An aspartate in a loop between two helical stretches marks this site on a bacterial Dabb family protein. The helices on either side offer small hydrophobic side chains mixed with charged and polar ones. The binder is an antibody Fv, numbered sequentially along each chain.

Target sequence: MIKHIVFFKLSEDGMNQKDEIVNKLNNLKNEIDFIVDLEVGLNFAQEDRACDISLIVILNSKEDLEAYAVHDKHIPVVQFIKQYATESKVVDYEVK

Starting design: VH: EVQLVESGGGLVQPGGSLRLSCAASGFTLRHYKMSWVRQAPGKGLEWVATIDYSGGDTYYLDSVKGRFTISRDSSKNTLYLQMNSLRAEDTAVYYCAPMAYFSLNYWGQGTLVTVSS VL: DIQMTQSPSSLSASVGDRVTITCKASQNIDIYLAWYQQKPGKAPKTLIYLADELQTGVPSRFSGSGSGTDFTLTISSLQPEDFATYFCLQVYTLPYTFGQGTKVEIK

Backbone model:
Amino acid sequence: MIKHIVFFKLSEDGMNQKDEIVNKLNNLKNEIDFIVDLEVGLNFAQEDRACDISLIVILNSKEDLEAYAVHDKHIPVVQFIKQYATESKVVDYEVK
Amino acid sequence: EVQLVESGGGLVQPGGSLRLSCAASGFTLRHYKMSWVRQAPGKGLEWVATIDYSGGDTYYLDSVKGRFTISRDSSKNTLYLQMNSLRAEDTAVYYCAPMAYFSLNYWGQGTLVTVSS
Amino acid sequence: DIQMTQSPSSLSASVGDRVTITCKASQNIDIYLAWYQQKPGKAPKTLIYLADELQTGVPSRFSGSGSGTDFTLTISSLQPEDFATYFCLQVYTLPYTFGQGTKVEIK
Repeated sequence: MIKHIVFFKLSEDGMNQKDEIVNKLNNLKNEIDFIVDLEVGLNFAQEDRACDISLIVILNSKEDLEAYAVHDKHIPVVQFIKQYATESKVVDYEVK
Repeated sequence: EVQLVESGGGLVQPGGSLRLSCAASGFTLRHYKMSWVRQAPGKGLEWVATIDYSGGDTYYLDSVKGRFTISRDSSKNTLYLQMNSLRAEDTAVYYCAPMAYFSLNYWGQGTLVTVSS
Repeated sequence: DIQMTQSPSSLSASVGDRVTITCKASQNIDIYLAWYQQKPGKAPKTLIYLADELQTGVPSRFSGSGSGTDFTLTISSLQPEDFATYFCLQVYTLPYTFGQGTKVEIK
């Protein structure tokens, strides 16, 4: 079992789009049938190192993570977020 | 490592049939849109058919619709192209490829289909 | 159907030259364009995806640009191994369509 975790920081224009970003991310679970589970969170704490949005995706294997990354339902969401994200960071790990 | 191996090509008479196979390894074929693309000798590239993930909706070039059937066997991780009522214009090298990053990203070496009297 | 028109159909250039190849779509395809390199007797190889993203393992002298209808593949400093035919492909909508190809010859 793989956890794929992404944190996004948004531009000021991006903060105006945060609800649409969340909706597009949540819809990935409906569009990509091998996603085990998916959670999107909005940050509420205000501090310099805080990010604005978290994404957690649970997948069965590293092969499924590769298929997710390049998926034609995922790529348009990535491209949309790129317009508004100033930074993204990722951690991928196995759950034993 | 990702590998795709096409097979099943050969010489066939007009009106004949062939079944092409594309054996995939290093990735789960059913998670991708899979396509067949052909190239006539000395000519450009032409998309032929695509099968969608999971549910298997299929799409065809107009000139092959009704004659060709794209399918897959997930247990064998293999894509197929059943070609019926073959015509001389179907003579080409046939490639299979997955859709990744909105490109046909990995290609096999192809299998030659020759339709000749 | 979307027509993809490449220019030029062939070109000759010297090692070290900057080469540009253009691809024009008959209607808006946003960024959903890929570039391929094909050498004689070989399968095509992906160079660029999503108009401007470099495929892993492709030398940085290759770059792509454009959106909408007008796209460009650039080789910043042509090398002897870049002798090949180059194709664009739109994947915006079915049927997927290729440009007719551009043959690059090294002087």

Every structure here is a prediction, and every effect on binding is computed from those structures rather than measured.

At the start, the target's loop aspartate, Asp72, meets heavy Lys33, heavy Tyr53 and heavy Phe102. Heavy CDR1 lies along target Glu63, Asp64 and Ala67, heavy CDR3 covers target Val70, Ile75 and Pro76, and the light chain reaches target Ile75 and Gln79. Below, antibody residues are marked heavy or light, and all others belong to the target.

## Step 1: Heavy 26, 31 and 102

Heavy Gly26Lys, His31Val and Phe102Trp are made together. The glycine grazes Glu63, the histidine rests on Phe34 and Ala67 and hydrogen-bonds to Asp64, and the phenylalanine covers Asp72, Ile75 and Pro76. For binding, the set is predicted to be harmful.

Valine keeps the packing but cannot bond to Asp64, and lysine finds no steady partner. Tryptophan adds a bond to the Asp72 backbone, which apparently fails to offset the lost Asp64 bond and further losses at Glu63, Ile75 and Gln79.

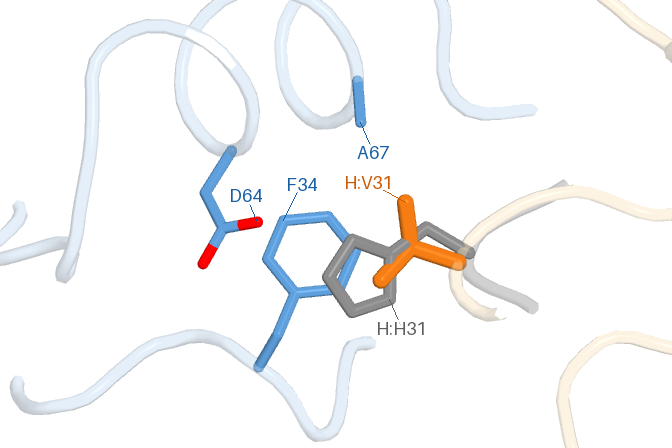
Heavy His31Val, with the old side chain gray, the new one orange, and target Phe34, Asp64 and Ala67 blue. Dashes in these pictures mark polar contacts in a single prediction; the text goes by what most predictions agree on, which may be fewer bonds.

## Step 2: Heavy 100 and 101, light 31

Heavy Ala100Gly and Tyr101Arg accompany light Ile31Thr. The alanine touches Val70, the tyrosine lies against Val70 and Ile75 with a backbone bond to Val70, and the isoleucine meets Gln79. In silico, these substitutions should lower affinity.

The arginine's backbone bonds to Asp72, while heavy Phe102 and Leu104 take over at Val70. Threonine scarcely reaches Gln79, and heavy CDR1 loses contacts with Glu63 and Ala67; either change could contribute.

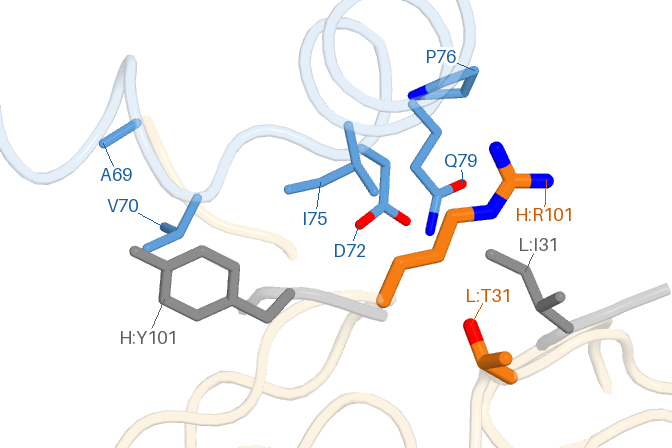
Heavy Tyr101Arg and light Ile31Thr beside target Val70, Asp72, Ile75 and Gln79.

## Step 3: Heavy 55, 100 and 101

Heavy Ala100Gly and Tyr101Arg again replace the residues on Val70, now with heavy Gly55Glu at a position lacking steady contact. The result is modelled to bind about as tightly as the best design so far, still the starting one.

The same rearrangement around Asp72 appears, and the glutamate stays unengaged. Comparison with step 2 suggests that light Ile31 is worth keeping, although an indirect benefit from the glutamate is also possible.

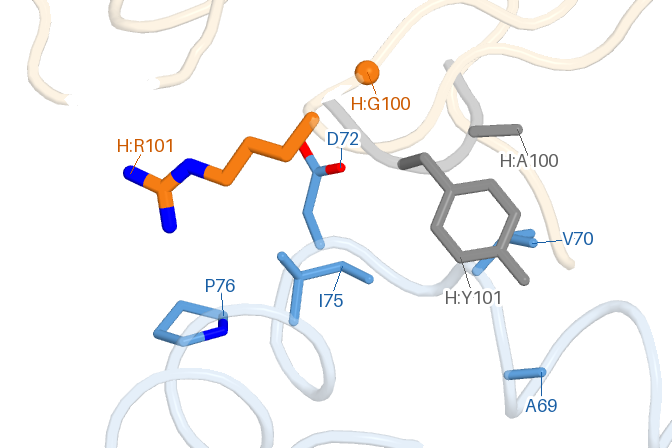
Heavy Tyr101Arg and Ala100Gly near target Val70, Asp72 and Ile75.

## Step 4: Heavy 26, 31 and 32

Heavy Gly26Tyr, His31Phe and Tyr32Val replace the glycine near Glu63, the histidine bonded to Asp64 and a tyrosine resting on Ala67. Their predicted effect on binding is very harmful.

The antibody can no longer be placed reliably on the target. Phenylalanine lacks histidine's polar nitrogens and valine lacks tyrosine's reach, but this step cannot apportion the loss.

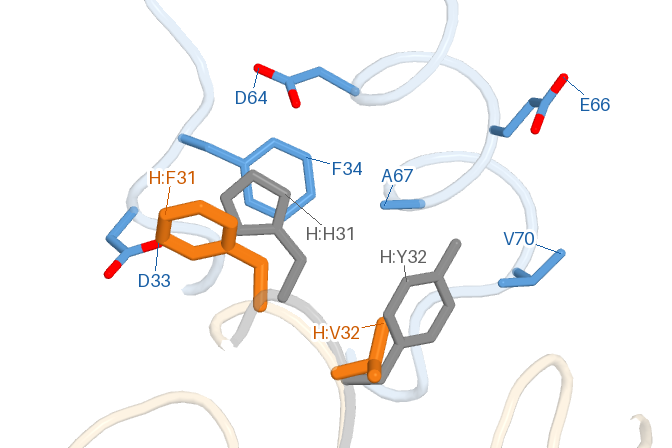
Heavy His31Phe and Tyr32Val, laid onto the earlier pose, with target Phe34, Asp64, Ala67 and Val70.

## Step 5: Heavy 103

Heavy Ser103Thr adds a methyl group to a residue with no lasting target contact. By calculation, it should leave affinity essentially unaltered, and serine stays.

Threonine makes no steady contact either. The hydrogen bond from heavy Thr28 to Glu63 disappears, which suggests that this bond is worth little.

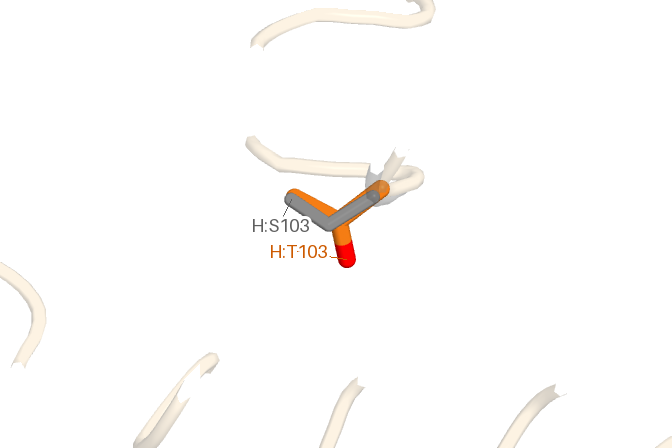
Heavy Ser103Thr, with no target residue close enough to draw.

## Step 6: Heavy 53

Heavy Tyr53Arg replaces a ring that lies against His71 and Asp72 and hydrogen-bonds to the latter. The variant is predicted to be a far looser binder than the best design so far.

No dependable binding geometry emerges. Although arginine might seem a natural partner for aspartate, positive charge apparently cannot replace the fit of the aromatic ring and its hydroxyl.

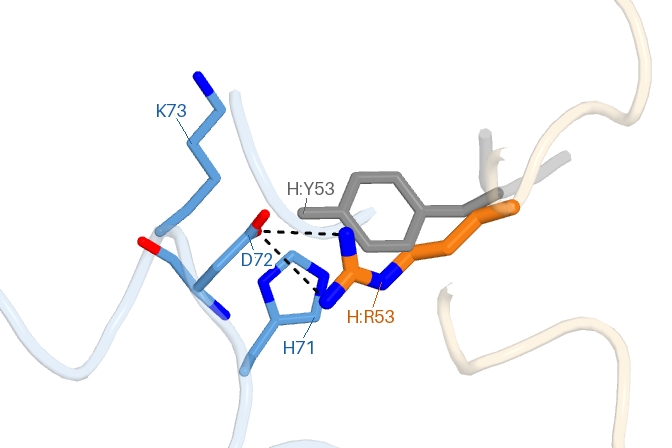
Heavy Tyr53Arg beside target His71, Asp72 and Lys73.

## Step 7: Heavy 32

Heavy Tyr32Val, now alone, removes the ring on Ala67. For binding, it is computed to be severely harmful.

The complex again becomes uncertain, so this substitution could by itself account for step 4. A short, branched side chain probably cannot span the distance to the helix.

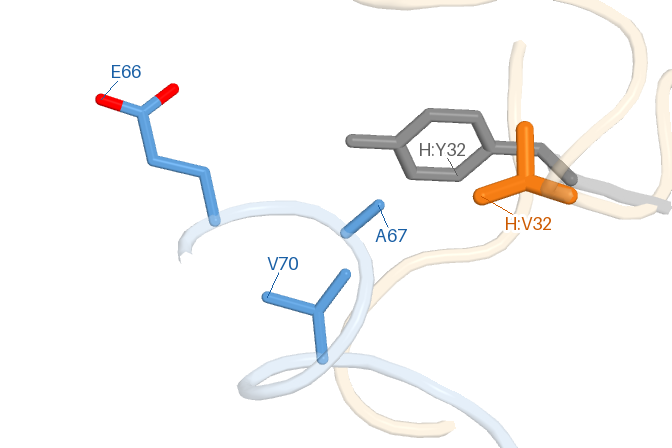
Heavy Tyr32Val opposite target Glu66, Ala67 and Val70.

## Step 8: Heavy 27, 53 and 102

Heavy Phe27Asp, Tyr53Arg and Phe102Ser remove three rings, the first skimming Glu63 and the others flanking Asp72. In silico, they should lower affinity greatly.

The modelled arrangement is too doubtful to yield contacts. Heavy Tyr53Arg does comparable damage alone, so little can be inferred about its companions.

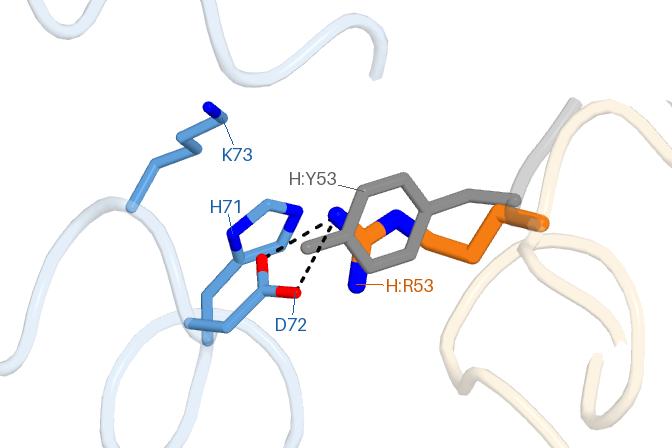
Heavy Tyr53Arg with target His71, Asp72 and Lys73.

## Step 9: Heavy 32 and 102, light 50

Heavy Tyr32Gln and Phe102Val replace the rings on Ala67 and on Asp72, Ile75 and Pro76, while light Leu50Tyr enlarges a residue touching Ile75. This antibody is expected to bind far more loosely than the best design so far.

It finds no convincing position on the target. Losing heavy Tyr32 is a plausible cause, given step 7, though the other substitutions may add to it.

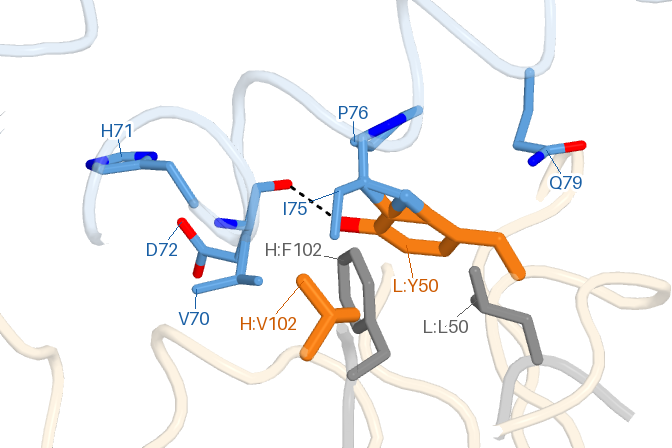
Light Leu50Tyr and heavy Phe102Val around target Asp72, Ile75 and Pro76.

## Step 10: Heavy 100

Heavy Ala100Gly alone deletes the methyl group of a residue resting on Val70. For binding, it is predicted to be beneficial, and the variant becomes the best design so far.

Heavy Tyr101 trades its backbone bond with Val70 for one with Asp72 and settles against that residue. Heavy Tyr53 shifts its bond to the Asp72 backbone, and heavy His31 leaves Ala67. Glycine's small size and flexibility probably let the loop close around the aspartate. In steps 2 and 3, the accompanying substitutions, perhaps the shared heavy Tyr101Arg, seem to mask this gain.

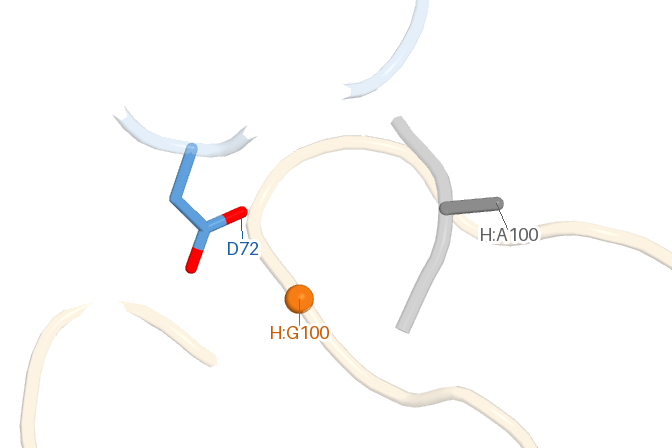
Heavy Ala100Gly near target Asp72, with the old binder laid onto the new pose.

## Step 11: Heavy 26, 33 and 102

Heavy Gly26Tyr, Lys33Arg and Phe102Ala alter the glycine near Glu63, the lysine salt-bridged to Asp72, and the phenylalanine now on Val70 and Ile75. By calculation, they should raise affinity, and all are carried forward.

Each new residue keeps its predecessor's contacts, and heavy Tyr106 now leans on Glu66 and hydrogen-bonds to it. The smaller alanine may allow a closer approach, or arginine may suit the carboxylate better, but neither effect is isolated.

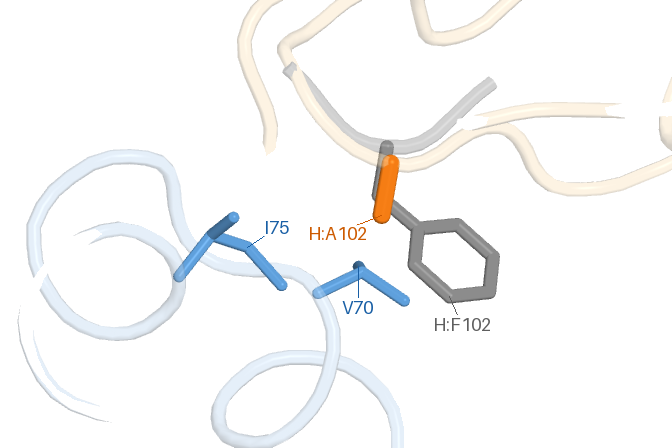
Heavy Phe102Ala against target Val70 and Ile75.

## Step 12: Light 92 to 94

Light Tyr92Gly, Thr93Ser and Leu94Asp change CDR3 residues that have no steady hold on the target. The result is modelled as a tighter binder than the best design so far and replaces it.

The new residues do not engage the target either, so the contacts leave this gain unexplained.

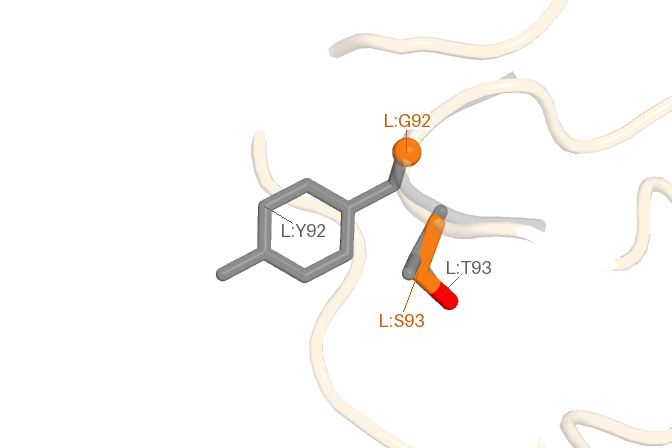
Light Tyr92Gly and Thr93Ser, with no target residue near enough to show.

## Step 13: Heavy 27

Heavy Phe27Trp enlarges a ring that only brushes Glu63. Its predicted effect on binding is harmful.

Tryptophan makes the same marginal contact, so the interface offers no explanation. The larger ring might disturb the packing of heavy CDR1 itself.

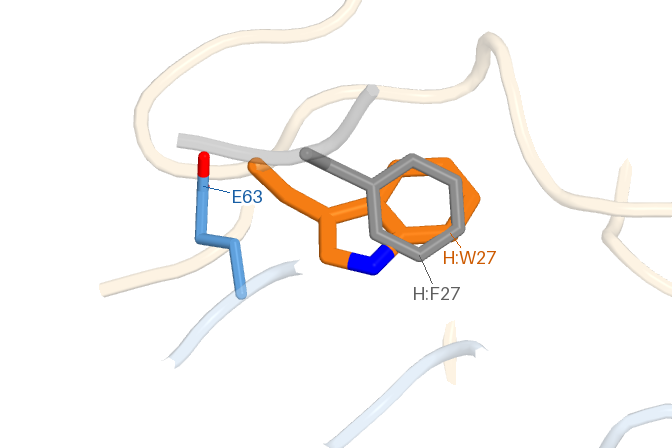
Heavy Phe27Trp near target Glu63.

## Step 14: Heavy 104

Heavy Leu104Ile moves the branch point of a side chain lying on Glu66 and Val70. In silico, it should not appreciably alter affinity, and leucine is retained.

Isoleucine keeps Val70 but releases Glu66, suggesting that this position's contact with the glutamate is dispensable.

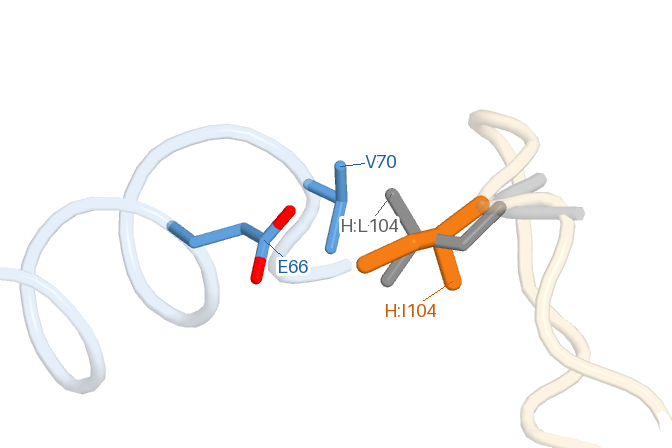
Heavy Leu104Ile beside target Glu66 and Val70.

## Step 15: Heavy 27 and 106, light 32

Heavy Tyr106Met replaces the hydrogen-bonding partner of Glu66. With it come heavy Phe27Glu, at the fringe of Glu63, and light Tyr32Asn, at the fringe of Ile75 and Pro76. The variant is expected to bind more loosely than the best design so far.

None of the new residues holds a contact, and heavy Tyr32 loses a bond it has by now formed with the Ala67 backbone. Methionine's lack of a hydroxyl for Glu66 is a likely contributor.

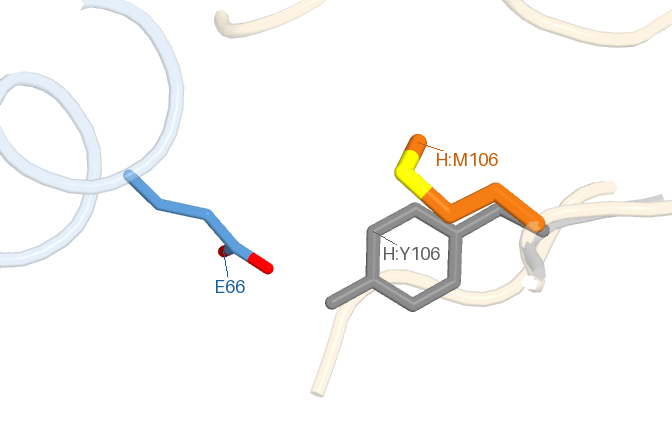
Heavy Tyr106Met opposite target Glu66.

## Step 16: Heavy 32, 33 and 100

Heavy Tyr32Gly, Arg33Tyr and Gly100Tyr replace the ring on Ala67 and Val70, the salt bridge partner of Asp72, and the glycine beside that aspartate. For binding, the combination is computed to be very harmful.

No trustworthy complex results. A missing ring, a lost charge and crowding near Asp72 are all plausible causes.

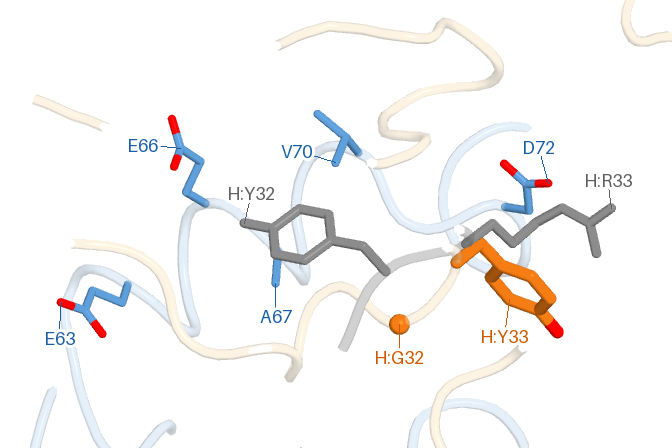
Heavy Tyr32Gly and Arg33Tyr, laid onto the earlier pose, with target Ala67, Val70 and Asp72.

## Step 17: Heavy 100, 101 and 106

Heavy Gly100Ala, Tyr101Ile and Tyr106Gly change the glycine by Asp72, the ring across Asp72, Ile75 and Pro76, and the ring on Glu66. In silico, they should lower affinity sharply.

Isoleucine preserves the backbone bond to Asp72 but misses Pro76, and both heavy 104 and heavy 106 lose Glu66. These losses probably compound the return of alanine, already the less favored residue in step 10.

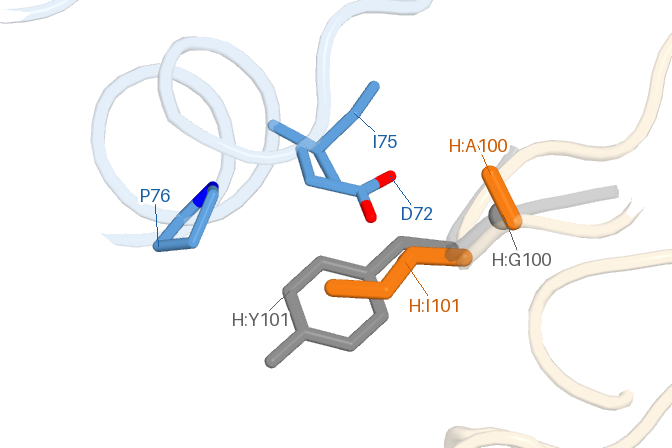
Heavy Tyr101Ile and Gly100Ala with target Asp72, Ile75 and Pro76.

## Step 18: Heavy 26, 100 and 106

Heavy Tyr26Asp, Gly100Lys and Tyr106Glu put charges at positions that respectively graze Glu63, graze Asp72 and bond to Glu66. The result is predicted to be a far looser binder than the best design so far.

Lysine rests on Val70, and heavy CDR1 regains early contacts with Glu63 and Ala67. However, Asp72 loses its salt bridge and its bond from heavy Tyr53, and heavy Tyr32 loses its bond to Ala67. Bulk at heavy 100 probably displaces the antibody from the aspartate, while Glu66 may repel the new glutamate, which makes no steady contact.

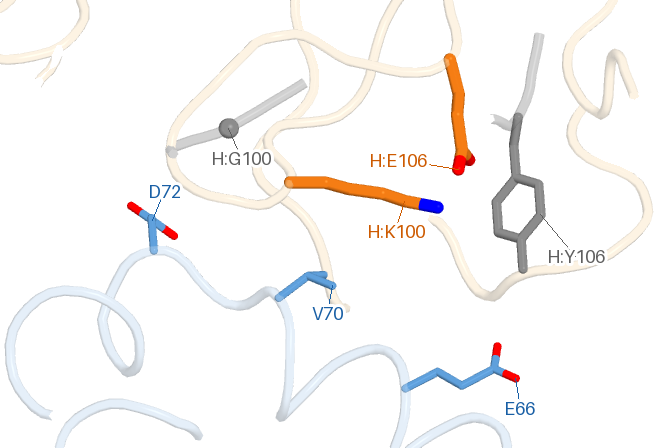
Heavy Gly100Lys and Tyr106Glu near target Glu66, Val70 and Asp72.

## The resulting design and its site

The best design overall is that of step 12, predicted to bind far better than the start, with a confidently modelled interface. It carries heavy Gly26Tyr, Lys33Arg, Ala100Gly and Phe102Ala, and light Tyr92Gly, Thr93Ser and Leu94Asp.

Final design: VH: EVQLVESGGGLVQPGGSLRLSCAASYFTLRHYRMSWVRQAPGKGLEWVATIDYSGGDTYYLDSVKGRFTISRDSSKNTLYLQMNSLRAEDTAVYYCAPMGYASLNYWGQGTLVTVSS VL: DIQMTQSPSSLSASVGDRVTITCKASQNIDIYLAWYQQKPGKAPKTLIYLADELQTGVPSRFSGSGSGTDFTLTISSLQPEDFATYFCLQVGSDPYTFGQGTKVEIK

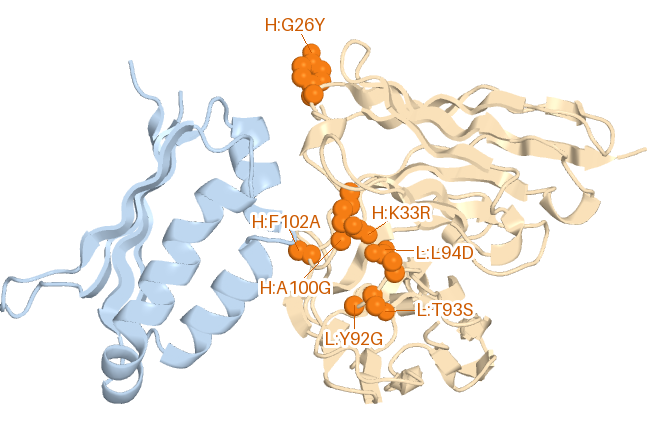
The final complex, with the target pale blue, the binder pale orange and side chains that differ from the start as orange spheres.

The predictions favor surrounding Asp72 with complementary partners: a positive side chain at heavy 33, tyrosine at heavy 53, and the backbone and ring of heavy Tyr101, with glycine at heavy 100 apparently making room. Along the preceding helix, they favor rings that can hydrogen-bond, with heavy His31 at Asp64, heavy Tyr32 at Ala67 and heavy Tyr106 at Glu66.

Val70 and Ile75 take nonpolar cover from heavy 102, where alanine can suffice, from leucine or isoleucine at heavy 104, and from light Leu50. Light Ile31 on Gln79 and a salt bridge from light Glu53 to Lys82 complete the modelled interface.

The clearest predicted penalties come from shortening heavy Tyr32, replacing heavy Tyr53 with arginine and, less severely, enlarging heavy Phe27. Combined substitutions also argue against bulk at heavy 100 and against giving up heavy Tyr106.